User: The target is a 4-vinyl reductase 4VR domain-containing protein from Aquificota.

Target sequence: MEGEGTMKEAVEEVVRESSVLIDKEGLSNLYESVLKIAGFGLGGILYTAGKKAGNKGAVLLKDRLGVKGRDLIEAMVLAFEVGNWGKMKVEGVNEELYRVTVTENVLVSSLEKRRKKPVCHPLAGYIAGFFELALEDKVQVKEQQCMGKGDSACVFEVKVG

Starting binder: LNEVLKLYIAQGDKDPMRDYADYWHMDAEDLMEEMEEMMENGDASEEEMEELMEMMEEMMEQMELVEEMEEIIQQ

Modelled complex:
Amino acid sequence: MEGEGTMKEAVEEVVRESSVLIDKEGLSNLYESVLKIAGFGLGGILYTAGKKAGNKGAVLLKDRLGVKGRDLIEAMVLAFEVGNWGKMKVEGVNEELYRVTVTENVLVSSLEKRRKKPVCHPLAGYIAGFFELALEDKVQVKEQQCMGKGDSACVFEVKVG
Amino acid sequence: LNEVLKLYIAQGDKDPMRDYADYWHMDAEDLMEEMEEMMENGDASEEEMEELMEMMEEMMEQMELVEEMEEIIQQ
């Protein structure tokens, strides 16, 4: 693949062939309903489920596009935007630490009630599973800022190794 | 929620148990920090304190199951 524009076209085809349309407000309201299920420990379930989805998403893009490593992570960024999940930016701080910033995050875009803590557990998991496949190493992700909590963006810290 | 954790253990797949346990510990650390901050500031409402105590109770109830996951993972 020669440049981002060419990869973007390939990602658009994959998204068109492999995804479904869902109402943004409906999706956010559905997620809020899930968050209302009580209690401590729910985040880990959502993170674990998201991580499995991220791993499978990475395999799909890797197989369909023939990319790996950092290029595969860029494919994730493009797929996120093309799929209308929001805007994502990935910054490598060093080999063991990345920062992922998401604005216009659909998951928490229409919450009726402001949350007290970061709540994008399945997205954190998705990022973790995707990064593990792309970097071939263990990854932990923690949401440090969250639009559901009232912050201007969702910011995820991605620790590798 | 304990029944879901028991299902993770019954399935025996180490990767999901490791992912859950790692995230669980991160959540537990955040809860403990929130408790410390609330006690230091001393301005928590009665409702806020009750919610935090309920979450602490839930955390303690889950701890034995999470430790069981960790024992299995190390096998």
């Amino acid at each position: 693949m020669e440049g981002e524009g060419t990869m973007k076209e390939a990602v658009e085809e994959v998204v068109r062939e492999s995804s479904v349309l869902i109402d943004k407000e409906g999706l956010s309201n559905l997620y809020e309903s899930v968050l209302k299920i009580a209690g401590f420990g729910l985040g880990g379930i959502l993170y674990t489920a998201g991580k499995k989805a991220g791993n499978k998403g990475a395999v799909l893009l890797k197989d369909r596009l023939g990319v790996k490593g950092r290029d595969l992570i860029e494919a994730m960024v493009l797929a996120f935007e093309v799929g209308n999940w929001g805007k994502m930016k990935v910054e490598g701080v060093n080999e063991e630490l990345y920062r992922v910033t998401v604005t216009e995050n659909v998951l928490v875009s229409s919450l009726e009630k402001r949350r007290k803590k970061p709540v994008c557990h399945p997205l954190a998991g998705y990022i973790a599973g995707f990064f593990e496949l792309a970097l071939e190493d263990k990854v932990q992700v923690k949401e440090q800022q969250c639009m559901g909590k009232g912050d201007s963006a969702c910011v995820f810290e991605v620790k590798v190794g | 929620l304990n029944e879901v954790l028991k299902l993770y253990i019954a399935q025996g797949d180490k990767d999901p148990m490791r992912d859950y346990a790692d995230y669980w510990h991160m959540d537990a650390e955040d809860l403990m920090e929130e408790m410390e901050e609330m006690m230091e500031n001393g301005d928590a409402s009665e409702e806020e304190m009750e919610e935090l105590m309920e979450m602490m109770e839930e955390m303690m109830e889950q701890m034995e199951l999470v430790e069981e996951m960790e024992e299995i993972i190390q096998q």

Model: All structures and binding outcomes here are computer predictions, not measurements.

User: Are M26W, E48Y and M59L together a gain or a loss for binding?

Model: A predicted loss. Trp26 and Leu59 keep their predecessors' contacts with the target's Lys142 and Phe40, while Tyr48 rests against its Lys116, which Glu48 only grazes. These contacts don't explain the drop, and the starting design remains the baseline.

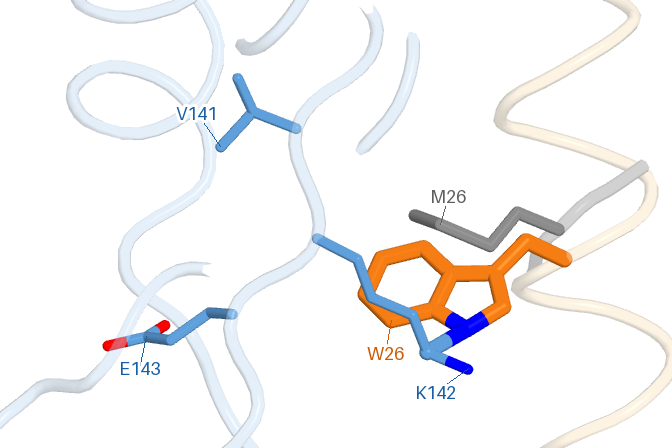
M26W near the target's Lys142, with the old side chain gray, the new one orange and target residues blue. Only one of the repeated predictions is pictured each time, with dashes for its possible hydrogen bonds; some don't hold up in repeat predictions, and the text doesn't count them.

User: Does combining P16I, Y20M and Q62A reduce binding?

Model: Yes, in the prediction. Met20 still touches the target's Gly44 and Ile45 but lacks Tyr20's hydrogen bonds to Gly41 and Thr48. Ala62 gives up Gln62's hold on target Phe40, and Ile16 merely brushes target Lys52. The lost hydrogen bonds may matter, though no one substitution can be blamed.

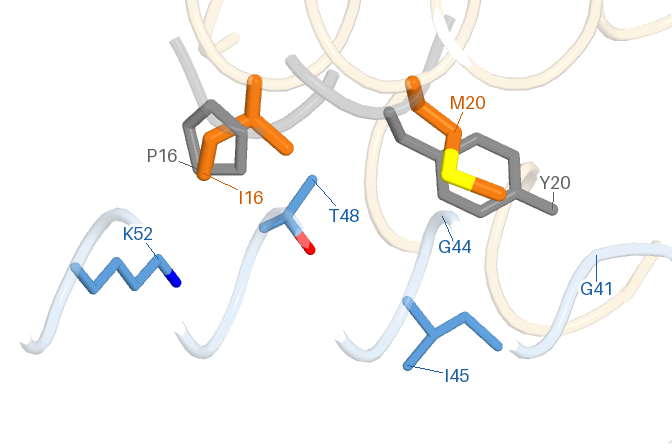
Y20M and P16I with the target's Gly41, Gly44, Ile45, Thr48 and Lys52.

User: Tighter or looser binding after L1M?

Model: Tighter, as modelled, so this becomes the baseline. Like leucine, Met1 lies against the target's Gly41 and Ile45 from the binder's N-terminal loop. The partners are unchanged, but a flexible, unbranched chain may fit them better.

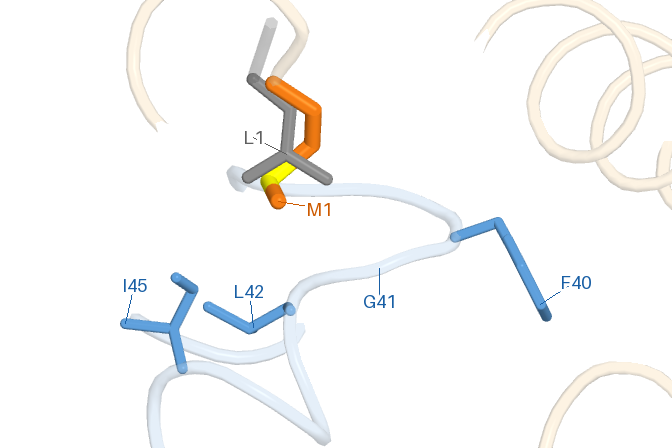
L1M beside the target's Gly41 and Ile45.

User: Is Q62Y something I'd regret ordering?

Model: Probably; predicted binding gets far worse. Gln62, in the binder's third helix, touches the target's Phe40 and hydrogen-bonds to its backbone. Tyrosine does neither and meets Gly41 instead, while the binder's Met1 loses Gly41 and its Met55 loses Phe40. The ring seems to disturb the fit around this target loop.

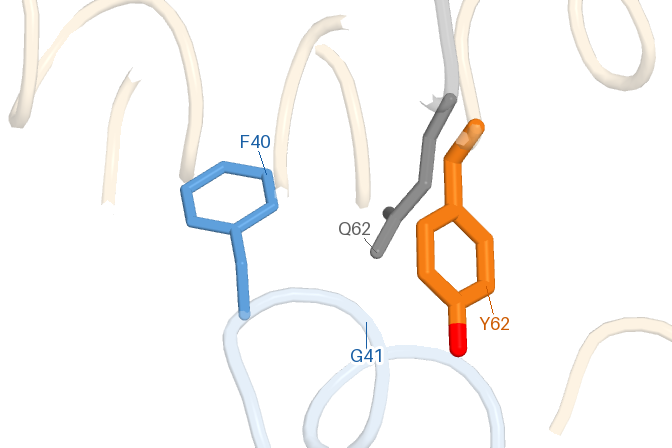
Q62Y beside the target's Phe40 and Gly41.

User: Would you expect Y20H to loosen the binder's hold?

Model: Yes, I'd expect it to loosen. His20, in the second helix, keeps contact with the target's Gly44 and Ile45, but tyrosine's hydrogen bond to the Gly41 backbone disappears. The shorter side chain probably cannot reach that far.

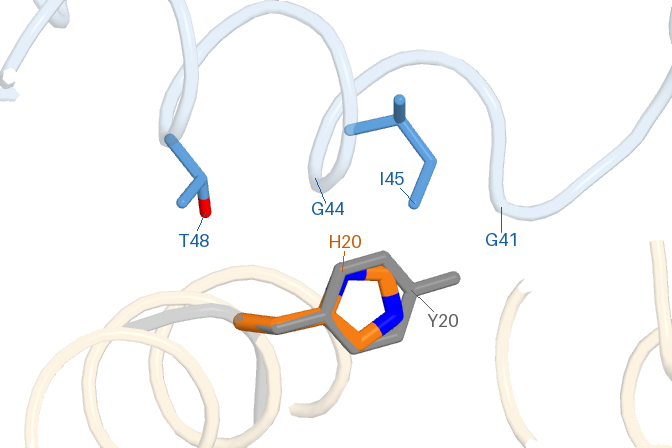
Y20H among the target's Gly41, Gly44, Ile45 and Thr48.

User: Is M55Y a gain or a loss, in your view?

Model: Neither; a predicted wash. Tyr55 keeps methionine's contact with the target's Phe40 and adds Gly39. There appears to be room for a ring but no reward, so the baseline stays.

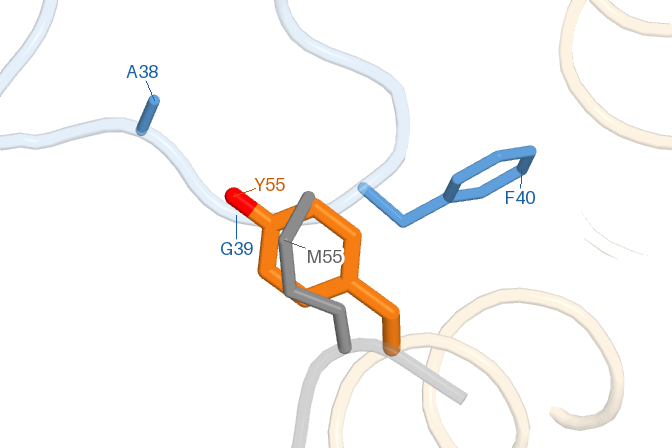
M55Y beside the target's Gly39 and Phe40.

User: Does E58L reduce binding to the target?

Model: No, computed binding holds. Leucine trades Glu58's hydrogen bond to the target's Phe40 backbone for nonpolar contact with Gly39 and Phe40, and the binder's Glu34 loses its salt bridge to target Lys117. Gains and losses may cancel, and Glu58 stays.

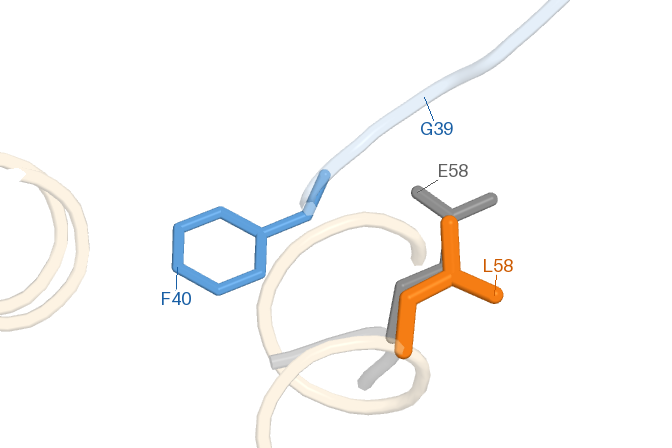
E58L beside the target's Gly39 and Phe40.

User: Tighter or looser after Y20Q?

Model: Looser, in the prediction. Gln20 hydrogen-bonds to the target's Thr48 and Gly44 backbone, but loses tyrosine's bond to Gly41 and its contact with Ile45. Elsewhere, salt bridges to target Lys117 and Lys142 give way as one to Lys138 forms. Every replacement for Tyr20 drops the Gly41 bond, suggesting that it matters.

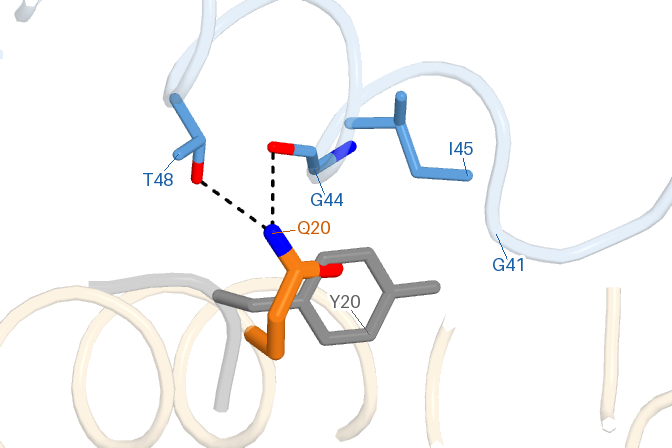
Y20Q among the target's Gly41, Gly44, Ile45 and Thr48.

User: Would I regret ordering E58Q?

Model: Not really; modelled binding is unchanged. Glutamine hydrogen-bonds to the target's Phe40 backbone, as glutamate does, so the charge seems dispensable. The baseline keeps Glu58.

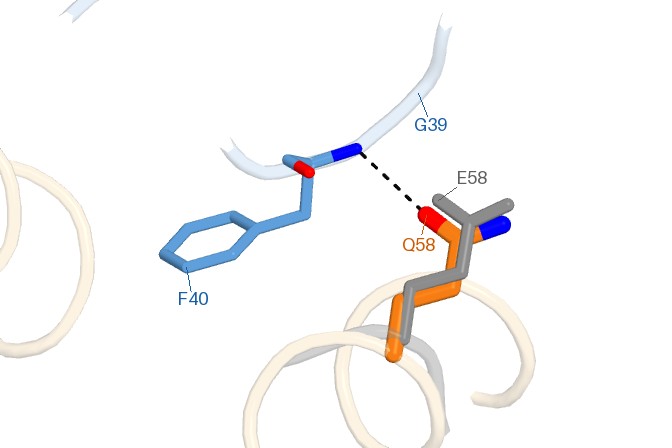
E58Q beside the target's Gly39 and Phe40.

User: Would you expect P16E to loosen the hold?

Model: No, it is predicted to tighten it. Pro16, in the second helix, only skims the target's Thr48, whereas Glu16 forms a salt bridge with its Lys52. The binder's Tyr8 also gains a hydrogen bond to Thr48. The new charge pair plausibly helps, and Glu16 joins Met1 in the baseline.

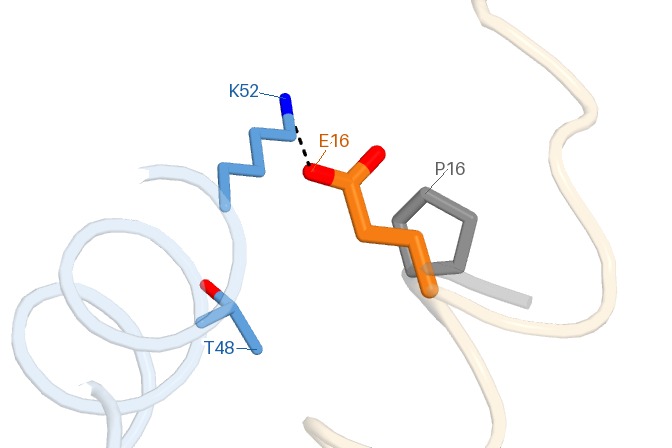
P16E near the target's Thr48 and Lys52.

User: Is M55Q a gain or a loss?

Model: Seemingly neither, going by the prediction. Met55 leans on the target's Phe40, while glutamine makes only glancing contact with Phe40 and Lys117. Methionine's contact apparently contributes little, and the baseline is unchanged.

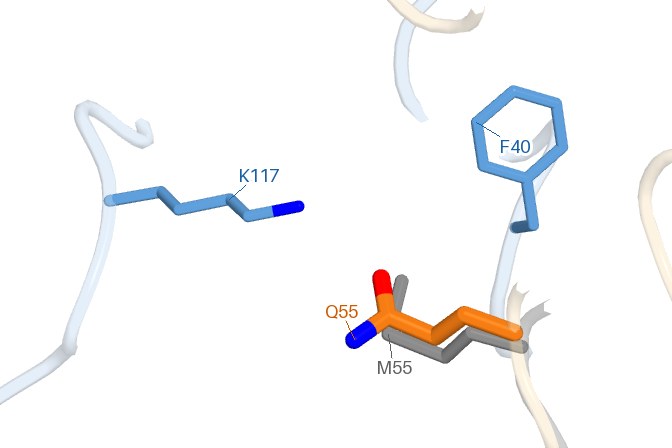
M55Q near the target's Phe40 and Lys117.

User: Does Q62N reduce binding?

Model: Yes, it reduces predicted binding. Asn62 preserves the hydrogen bond to the target's Phe40 backbone but no longer nestles against that residue. Glutamine's extra methylene seems to let it do both.

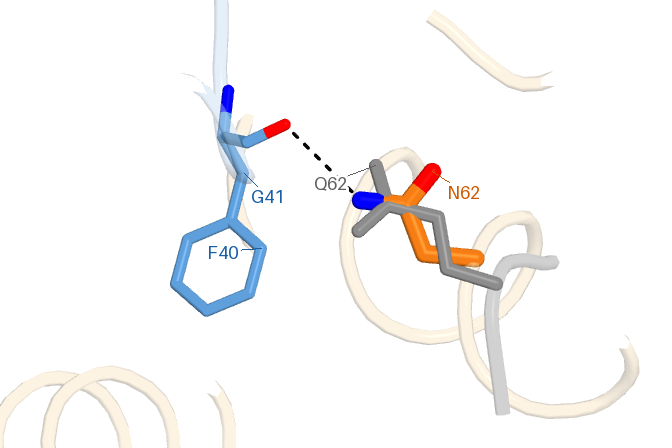
Q62N beside the target's Phe40 and Gly41.

User: Tighter or looser with D27E, M55Q and E64P together?

Model: Tighter, as computed, and all three enter the baseline. Glu27 touches the target's Phe40, as Asp27 does, and Gln55 exchanges methionine's Phe40 contact for a hydrogen bond to target Lys117. Neither glutamate nor proline at 64 engages the target. M55Q alone is neutral, so the gain probably needs one or both companions, but the credit cannot be assigned.

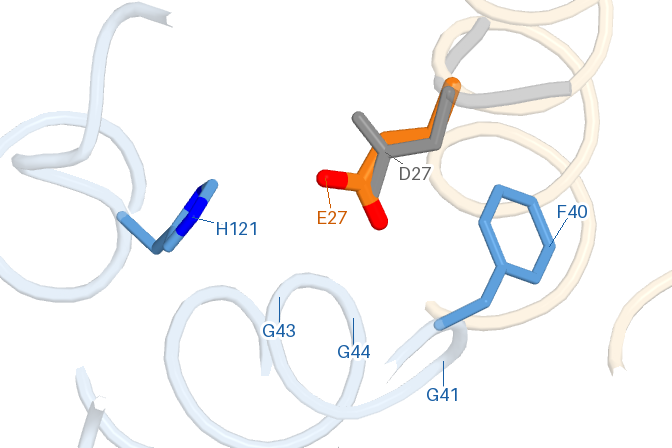
D27E near the target's Phe40, Gly43, Gly44 and His121.

User: Is D19N something I'd regret ordering?

Model: Not really; predicted binding is about the same. Asp19 forms a salt bridge with the target's Lys51 but lies near its negatively charged Glu132. Asparagine hydrogen-bonds to Lys51 instead, perhaps giving up attraction and repulsion in similar measure. Asp19 stays.

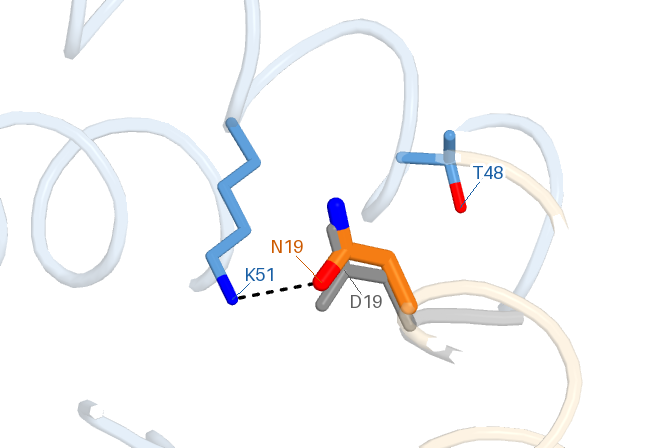
D19N beside the target's Thr48 and Lys51.

User: Would you expect M1F to loosen the hold?

Model: Yes, the modelled hold loosens. Phe1 keeps methionine's contacts with the target's Gly41 and Ile45 and adds Leu42, so lost contacts don't explain it. Since methionine also outperforms leucine, flexibility may count for more than bulk here.

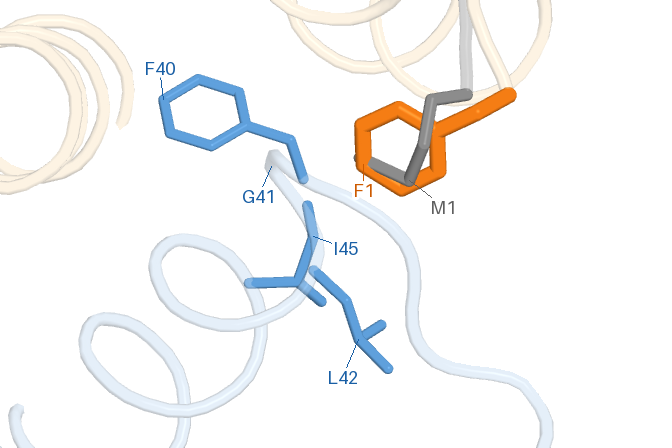
M1F beside the target's Gly41, Leu42 and Ile45.

User: Is I73V a gain or a loss?

Model: A wash, as predicted. Near the end of the third helix, neither isoleucine nor the smaller valine makes lasting contact with the target. Ile73 stays.

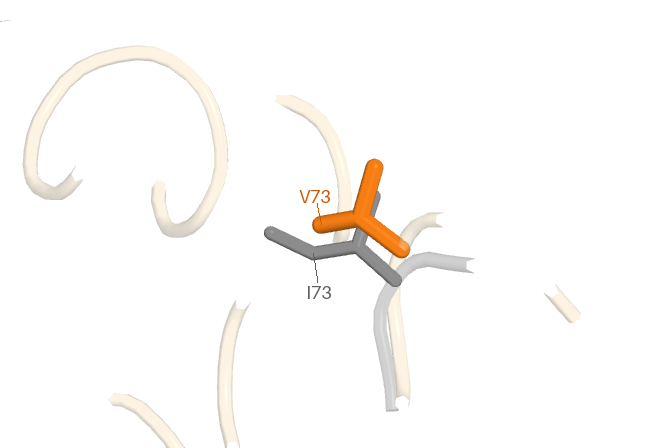
I73V, with no target residue close enough to draw.

User: Does M38A reduce binding?

Model: No, computed binding holds. Methionine and alanine alike sit outside the interface in the second helix, so trimming the side chain removes no target contact. Met38 stays.

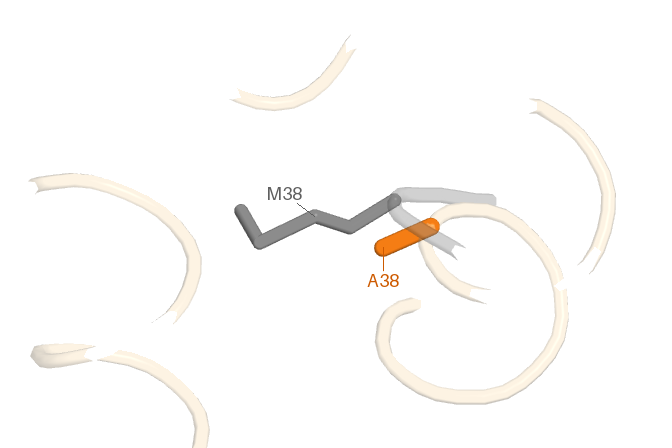
M38A, with no target residue near enough to show.

User: Tighter or looser after W24Q?

Model: Looser, in the prediction. Trp24, in the second helix, rests against the target's Phe40. Glutamine turns to Gly41 and Gly44, hydrogen-bonding to the latter's backbone, while the binder's Ala28 and Met63 pick up contact with Phe40. These apparently cannot replace a large aromatic partner.

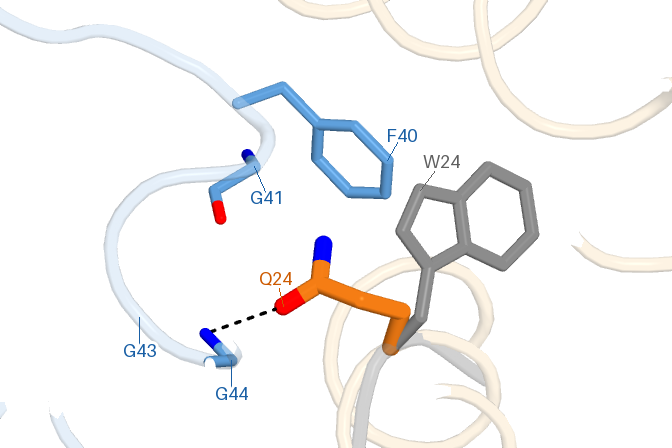
W24Q among the target's Phe40, Gly41, Gly43 and Gly44.

User: Which design is best overall?

Model: The one carrying L1M, P16E, D27E, M55Q and E64P. It is predicted to bind far better than the start, with a confidently modelled interface.

Its sequence: MNEVLKLYIAQGDKDEMRDYADYWHMEAEDLMEEMEEMMENGDASEEEMEELMEQMEEMMEQMPLVEEMEEIIQQ

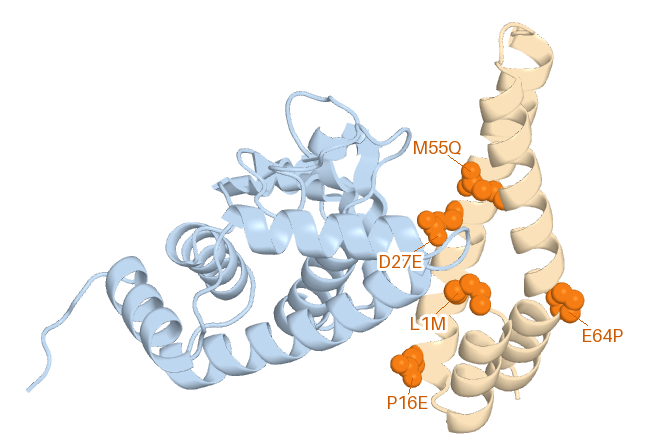
The final complex, with the target pale blue, the binder pale orange and side chains that differ from the start as orange spheres.

User: What does this target want from a binder?

Model: The predictions favor a close fit around the target's Phe40 loop and the helix that follows. Binder residues Trp24, Glu27, Leu31, Met59 and Gln62 surround Phe40. Position 24 appears to need a large aromatic side chain, and position 62 an amide long enough both to touch Phe40 and to bond to its backbone.

Along the target's helix, the predictions favor tyrosine at binder position 20, covering Gly44 and Ile45 while bonding to Gly41, and flexible methionine at position 1. The binder's Tyr23 also lies there and hydrogen-bonds to target His121, though no substitution tests it.

Around this patch, acidic binder residues meet target lysines: Glu16 with Lys52, Asp19 with Lys51, Asp30 with Lys142, Glu34 with Lys117 and Glu51 with Lys116. Adding the acid at 16 improves predicted binding, while the charge at 19 looks optional. Positions 55 and 58 accept both polar and nonpolar side chains.

The predictions argue against replacing Tyr20 or Trp24 with smaller residues, shortening Gln62, or placing an aromatic ring at position 1 or, above all, 62.